Interviewer: The target is a Streptomyces DUF6083 domain-containing protein: MTATLVRAEHGQPLPERAEAVPSPGAGKPMTCRYCLAPGRWHTTVGGAWIPMEPDPFPAYRVPARHRWRIAPDGTALPLGRAVPADTCRVSHFSVCPARPAPLESPELLARWRSHGGRG

The starting nanobody, numbered sequentially like the target, is: EVQLVESGGGLVQAGGSLRLSCAASGFTVSDAQMGWYRQAPGKQRVVVASINFDGDTKYPDSVKGRFTISRDNAKNTVYLQMNSLKPEDTAVYYCAKYGLIGVLPDHWGQGTQVTVSS

Backbone model:
Amino acid sequence: MTATLVRAEHGQPLPERAEAVPSPGAGKPMTCRYCLAPGRWHTTVGGAWIPMEPDPFPAYRVPARHRWRIAPDGTALPLGRAVPADTCRVSHFSVCPARPAPLESPELLARWRSHGGRG
Amino acid sequence: EVQLVESGGGLVQAGGSLRLSCAASGFTVSDAQMGWYRQAPGKQRVVVASINFDGDTKYPDSVKGRFTISRDNAKNTVYLQMNSLKPEDTAVYYCAKYGLIGVLPDHWGQGTQVTVSS
């Protein structure tokens, strides 16, 4: 039985993995300087750093512009443009109490309040 | 109002070094994610360095080991140290500020030309 080599979990093709990166895409641990919530730093294709909430969200409860997925190499990619999924990741700054309450989404608002948001 | 003013560009021979500066106003650089981009003639503007709130940095393979982004919070200034310059590094270099949520910069400097001769 072949050991588990890196595969795209949803059948999505990734760049050839001949020099497979052993990092599992977990991101770099971080603590938000504003609300002290834990998170994970990832980078985008364009090189921007984005802090992610540690746990996935049910995708259908998250507005499309807030949906992310994490590629096996740790790259954060927009979700909901081309790939169906049951879960997604959400930037911490979508739910940080230092940001305005995300009134458009009960799911994000609940997380915002759990980080200490008032309102 | 947010302003970013680059300086330090110029003509340099291959193998040489330059340090670009980006003086920022209207915000505190340590509260923002910052980046350096470059644009060669006829090409898209692409990132060559970024730095997050915690000081972590990221570089594409084409410049890794040669370019270093840093910041001086007392001067509210971001730097790009460029070593071992190559002719293919010739471009207009831009300082960029990211918005809190955005994955693309929301403010840009006017750019500074770097020309690397053989």

Designer: All structures and outcomes here are computed predictions, not measurements.

Interviewer: Binder Leu100 and Ile101, in CDR3, both rest against target Phe93 and Arg99. Does changing leucine 100 to methionine and isoleucine 101 to glutamate raise binding?

Designer: It is predicted to, and this becomes the current lead. Met100 keeps both contacts and adds target Tyr34, while Glu101 trades Phe93 for a salt bridge with Arg99. Either mutation could be responsible.

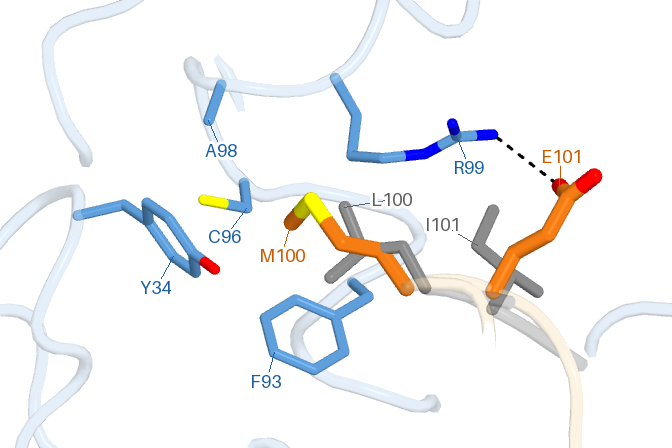
Leucine 100 to methionine and isoleucine 101 to glutamate, old side chains gray and new orange, with target Tyr34, Phe93 and Arg99 in blue. Here and below, any dashes link polar atoms that lie close in one sampled model; the discussion ignores those that don't recur across predictions.

Interviewer: In CDR2, Asn52 lies against target Trp41 and Trp49, and Thr57 grazes Trp49. Is binding diminished by asparagine 52 to tryptophan with threonine 57 to valine?

Designer: Yes, predicted binding falls sharply. No reliable pose emerges, so crowding by the bulky tryptophan is only a guess.

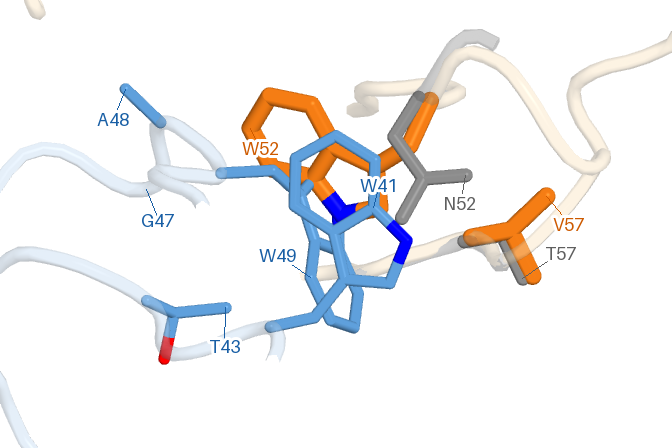
Asparagine 52 to tryptophan and threonine 57 to valine, overlaid on the earlier pose beside target Trp41 and Trp49.

Interviewer: Asp31, in CDR1, forms a salt bridge with target Arg33. Predict the consequence of aspartate 31 to leucine.

Designer: Probably no change in engagement, so the aspartate stays. Leucine leans on Arg33 and keeps a backbone hydrogen bond to target Tyr34, perhaps offsetting the lost charge pair.

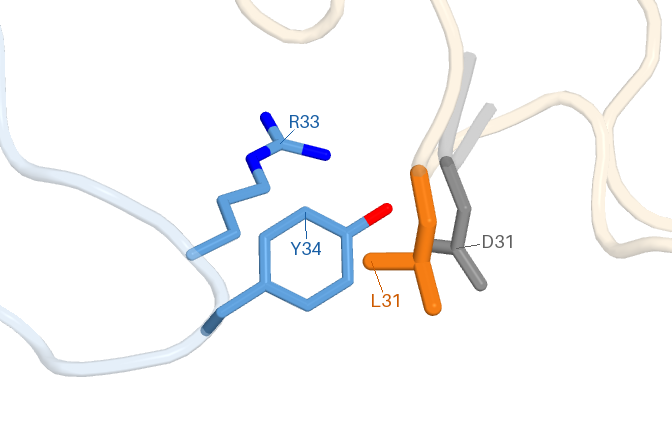
Aspartate 31 to leucine, with target Arg33 and Tyr34.

Interviewer: Binder Asp54 pairs with target Arg33 and hydrogen-bonds to Trp41, while Glu101 pairs with target Arg99. Say whether aspartate 54 to leucine with glutamate 101 to aspartate raises binding.

Designer: It doesn't; it greatly lowers predicted binding, leaving no dependable pose. Removing one carboxylate and shortening another side chain might disrupt either site.

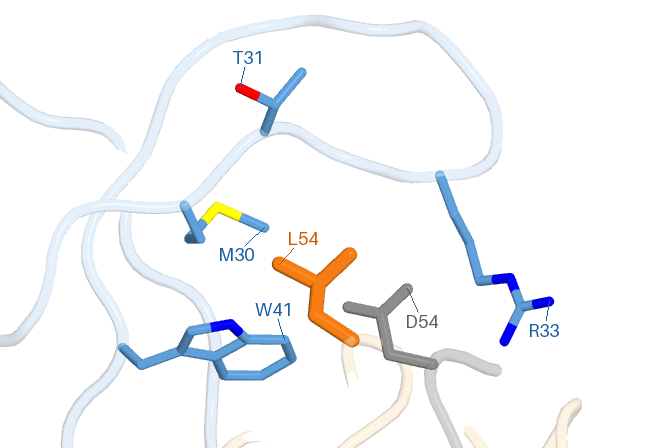
Aspartate 54 to leucine, with target Arg33 and Trp41.

Interviewer: Back to binder Asn52, against target Trp41 and Trp49. Is binding diminished by asparagine 52 to serine alone?

Designer: Yes, severely, in the prediction. Serine touches only Trp49, the pose shifts, and hydrogen bonds to target Arg33, Tyr34 and Trp49 disappear. Asparagine seems to seat the loop by spanning both tryptophans.

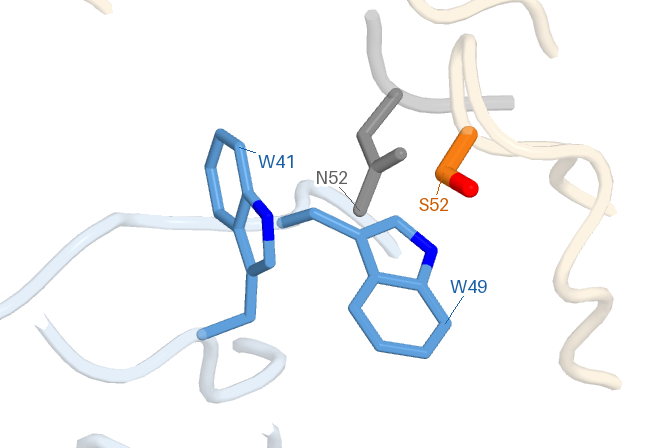
Asparagine 52 to serine, with target Trp41 and Trp49.

Interviewer: Phe53, in CDR2, contacts target Met30, Arg33, Trp41 and Phe93. What do you expect from phenylalanine 53 to isoleucine?

Designer: Probably stronger engagement, making this the current lead. Isoleucine keeps only Arg33 and Trp41, including the backbone hydrogen bond to Arg33, and binder Glu101 now reaches Phe93. A smaller hydrophobic group may fit more comfortably, though the contacts don't clearly explain the gain.

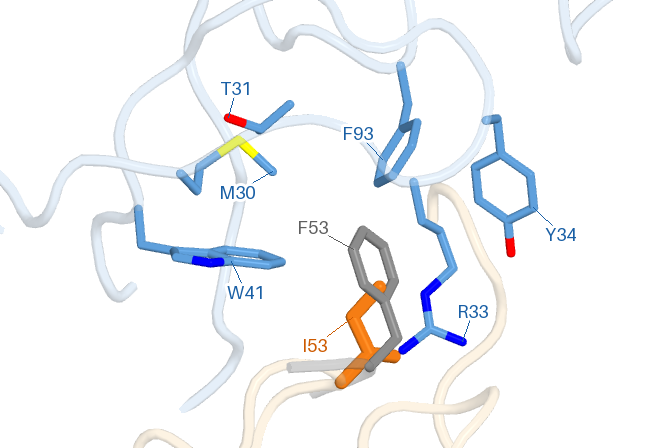
Phenylalanine 53 to isoleucine, with target Met30, Arg33, Trp41 and Phe93.

Interviewer: Lys58, in CDR2, lies along target Thr43 and Trp49. Does lysine 58 to serine raise binding?

Designer: It doesn't; predicted binding is flat, and lysine stays. Serine retains Trp49, suggesting that the Thr43 contact and positive charge add little.

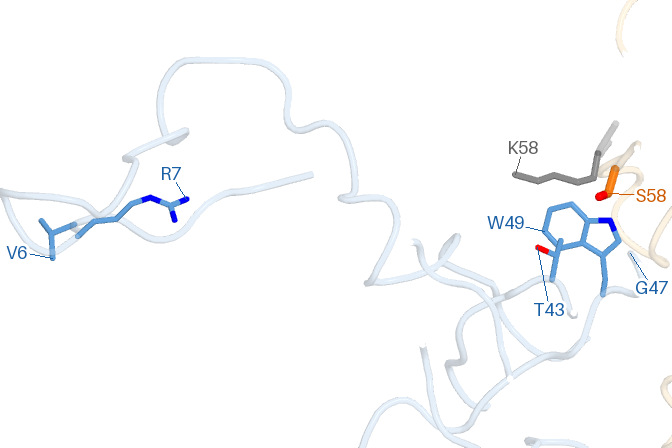
Lysine 58 to serine, with target Thr43 and Trp49.

Interviewer: Binder Asp56 touches target Trp49 and forms a salt bridge with Lys28. Is binding diminished by aspartate 56 to asparagine?

Designer: No, it is modelled as undiminished, and the current lead stands. Asparagine keeps only Trp49. The salt bridge may barely repay the cost of shedding water from its charges.

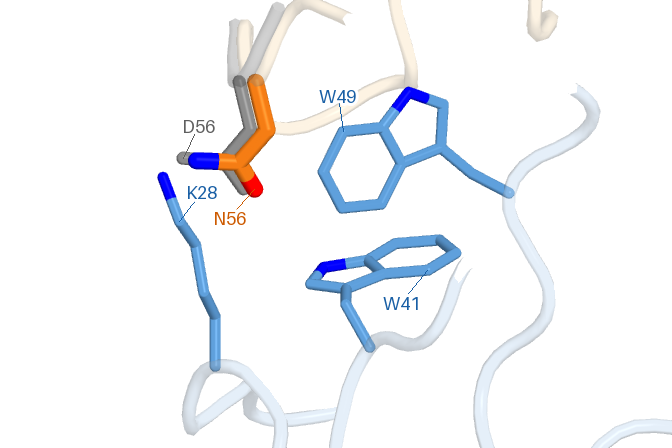
Aspartate 56 to asparagine, with target Lys28 and Trp49.

Interviewer: Binder Asn52 meets target Trp41 and Trp49, and Lys58 meets target Thr43 and Trp49. Predict the effect of asparagine 52 to serine with lysine 58 to glycine.

Designer: Probably much weaker engagement. Ser52 loses Trp41, Gly58 hardly contacts anything, and the shifted binder loses Ile53's hydrogen bond to target Arg33. Ser52 is damaging alone, so it could account for this.

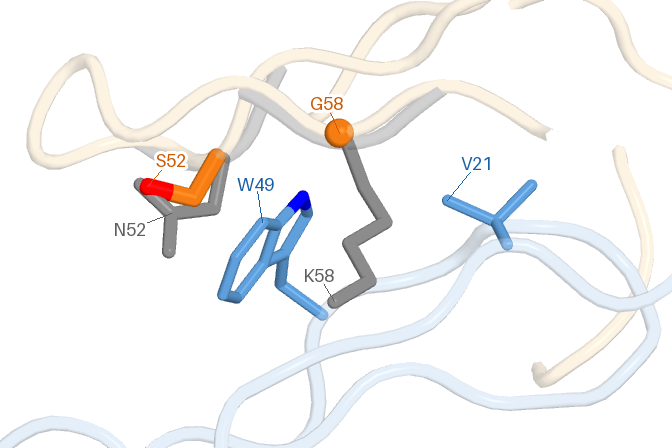
Asparagine 52 to serine and lysine 58 to glycine near target Val21 and Trp49, with the old binder overlaid on the new pose.

Interviewer: Binder Ser50 hydrogen-bonds to target Trp49 and the Gly47 backbone; Glu101 contacts target Phe93 and Arg99. Say whether serine 50 to tyrosine with glutamate 101 to aspartate raises binding.

Designer: It doesn't; computed binding drops steeply, with no trustworthy pose. Tyrosine may not fit serine's space, but Asp101 appears in another poor variant too, so either could be at fault.

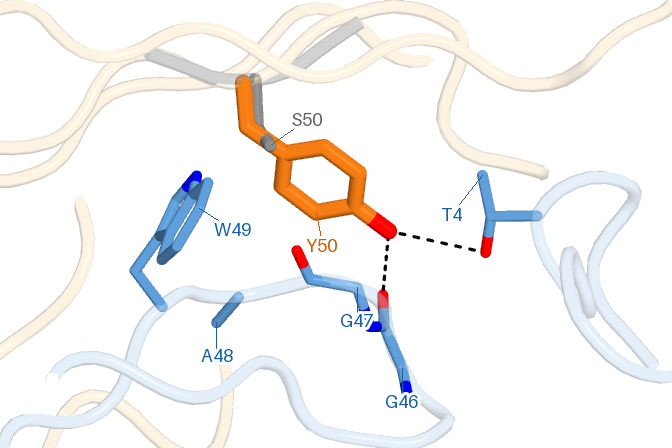
Serine 50 to tyrosine, with target Gly47 and Trp49.

Interviewer: Gln33, in CDR1, touches target Ala48 and Trp49, hydrogen-bonding to the latter's backbone; binder Asn52 spans the two tryptophans. Is binding diminished by glutamine 33 to aspartate with asparagine 52 to proline?

Designer: Yes, a large loss is predicted, and the binder cannot be placed reliably. Aspartate lacks glutamine's hydrogen-bond donor, and proline might distort CDR2.

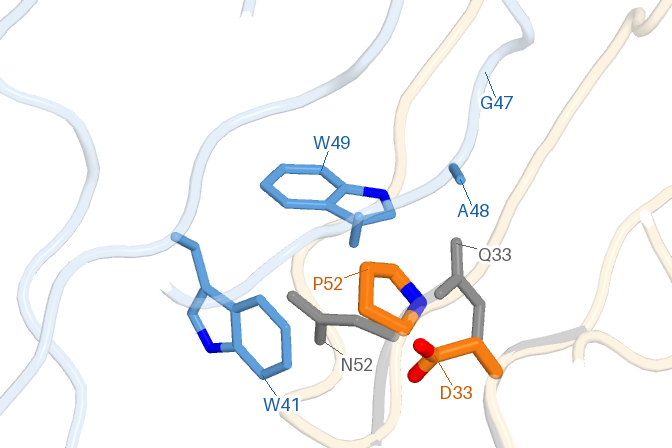
Glutamine 33 to aspartate and asparagine 52 to proline, overlaid on the earlier pose beside target Trp41, Ala48 and Trp49.

Interviewer: With binder Gln33 on that backbone and Glu101 paired with target Arg99, predict the consequence of glutamine 33 to asparagine plus glutamate 101 to alanine.

Designer: Probably stronger engagement, and both enter the current lead. Asn33 keeps the hydrogen bond, and Ala101 touches target Phe93 and Arg99 without a salt bridge. Binder Tyr98 gains hydrogen bonds to the target backbone at Gly46 and Ala48. Shorter side chains may let CDR3 settle better, but neither mutation can be credited separately.

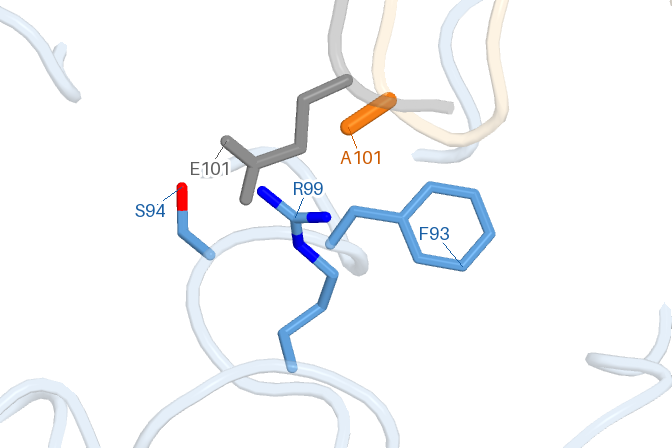
Glutamate 101 to alanine, with target Phe93 and Arg99.

Interviewer: Binder Ile53 sits against target Arg33 and Trp41, and Asp54 hydrogen-bonds to that tryptophan. Does isoleucine 53 to valine with aspartate 54 to tyrosine raise binding?

Designer: No, it lowers modelled binding drastically. Without a credible pose, I can only suspect reduced packing or a large ring displacing a small hydrogen-bond acceptor.

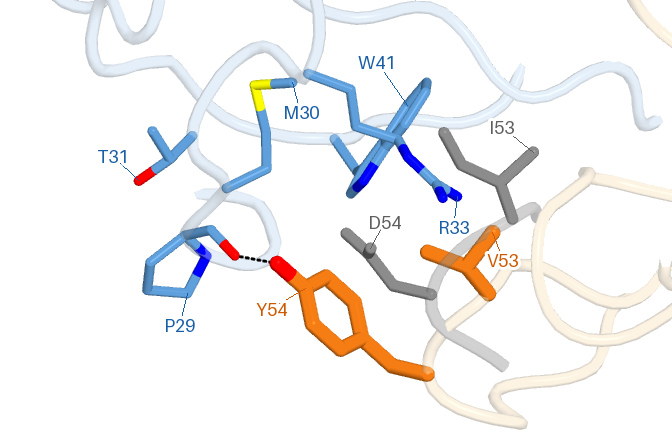
Isoleucine 53 to valine and aspartate 54 to tyrosine, with target Arg33 and Trp41.

Interviewer: Val103, in CDR3, touches target Trp68. Is binding diminished by valine 103 to threonine?

Designer: No, predicted binding holds level, and valine stays. Threonine has a similar branched shape and keeps the contact, which may be all this position needs.

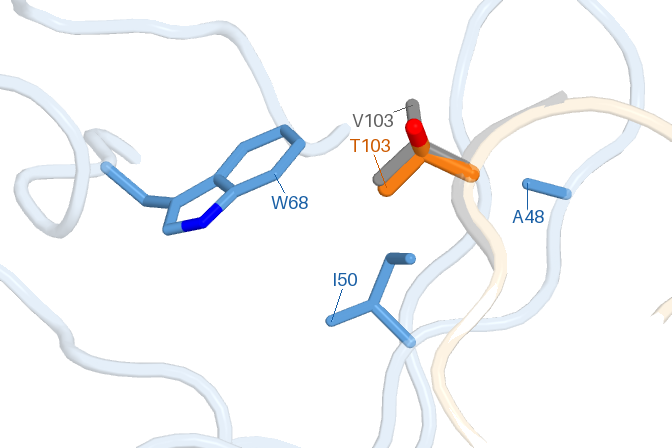
Valine 103 to threonine, with target Trp68.

Interviewer: Binder Thr57 skims target Trp49, while Tyr98 covers target Gly47 and Ala48 and makes those backbone hydrogen bonds. Predict the effect of threonine 57 to glutamate with tyrosine 98 to asparagine.

Designer: Probably far weaker engagement. Glu57 remains peripheral, while Asn98 loses the hydrogen bonds and scarcely reaches Ala48. Losing tyrosine is the likelier cause, though the added charge could contribute.

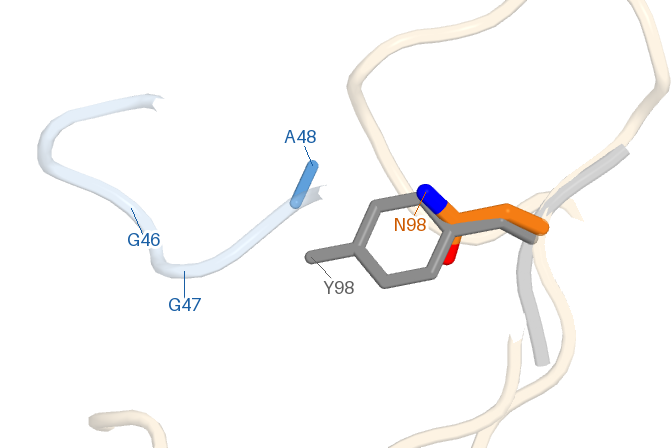
Tyrosine 98 to asparagine, with target Gly46, Gly47 and Ala48.

Interviewer: Binder Asp31 and Ile53 both hold target Arg33, and Ile53 also meets Trp41. Say whether aspartate 31 to serine with isoleucine 53 to leucine raises binding.

Designer: It doesn't; expected binding is much lower. Ser31 gives up the salt bridge, and Leu53 still touches Arg33 but loses its hydrogen bond and Trp41. Binder Tyr98's backbone bonds to the target also go, suggesting that the disturbance spreads.

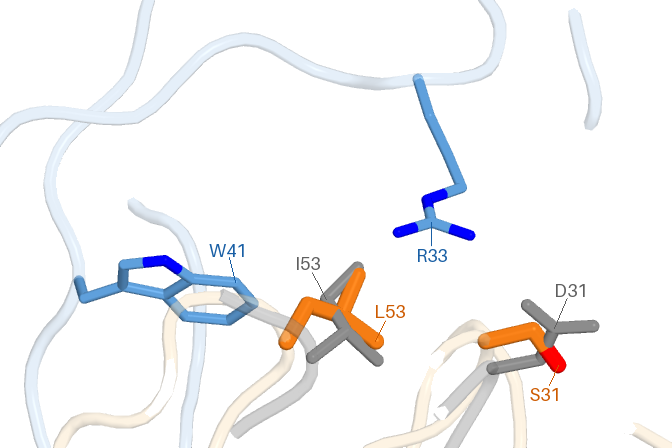
Aspartate 31 to serine and isoleucine 53 to leucine, with target Arg33 and Trp41.

Interviewer: Which variant ranks highest?

Designer: The one carrying Asn33, Ile53, Met100 and Ala101, with a confidently modelled interface and far better predicted binding than the start: EVQLVESGGGLVQAGGSLRLSCAASGFTVSDANMGWYRQAPGKQRVVVASINIDGDTKYPDSVKGRFTISRDNAKNTVYLQMNSLKPEDTAVYYCAKYGMAGVLPDHWGQGTQVTVSS

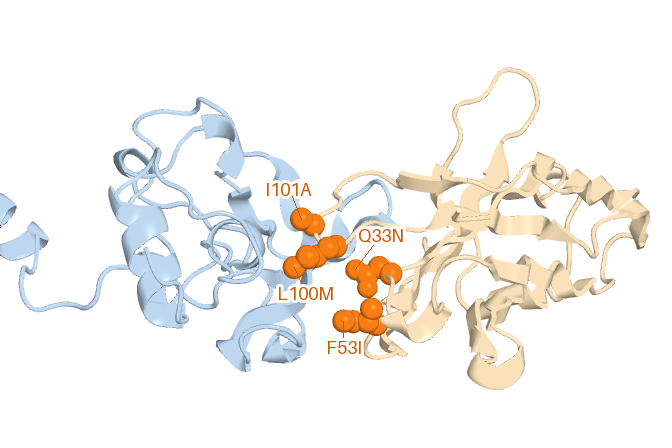
The final complex, target pale blue and binder pale orange, with side chains that differ from the start as orange spheres.

Interviewer: What does this target want from a binder?

Designer: The predictions favor a close fit around target Trp41 and Trp49. The clearest evidence supports asparagine at binder position 52 and a compact hydrophobic isoleucine at 53. Paired mutations suggest keeping small hydrogen-bonding residues nearby, namely Asn33, Ser50 and Asp54. They also support binder Tyr98 against the target backbone from Gly46 to Ala48, and Met100 with Ala101 against target Phe93 and Arg99.

Individual salt bridges from binder positions 31, 56 and 101 appear dispensable, and 58 and 103 tolerate serine and threonine respectively. Avoid shrinking Asn52 and, less certainly, adding bulk at 50, 52 or 54, placing aspartate at 101, removing Tyr98's ring, or loosening both holds on target Arg33 together.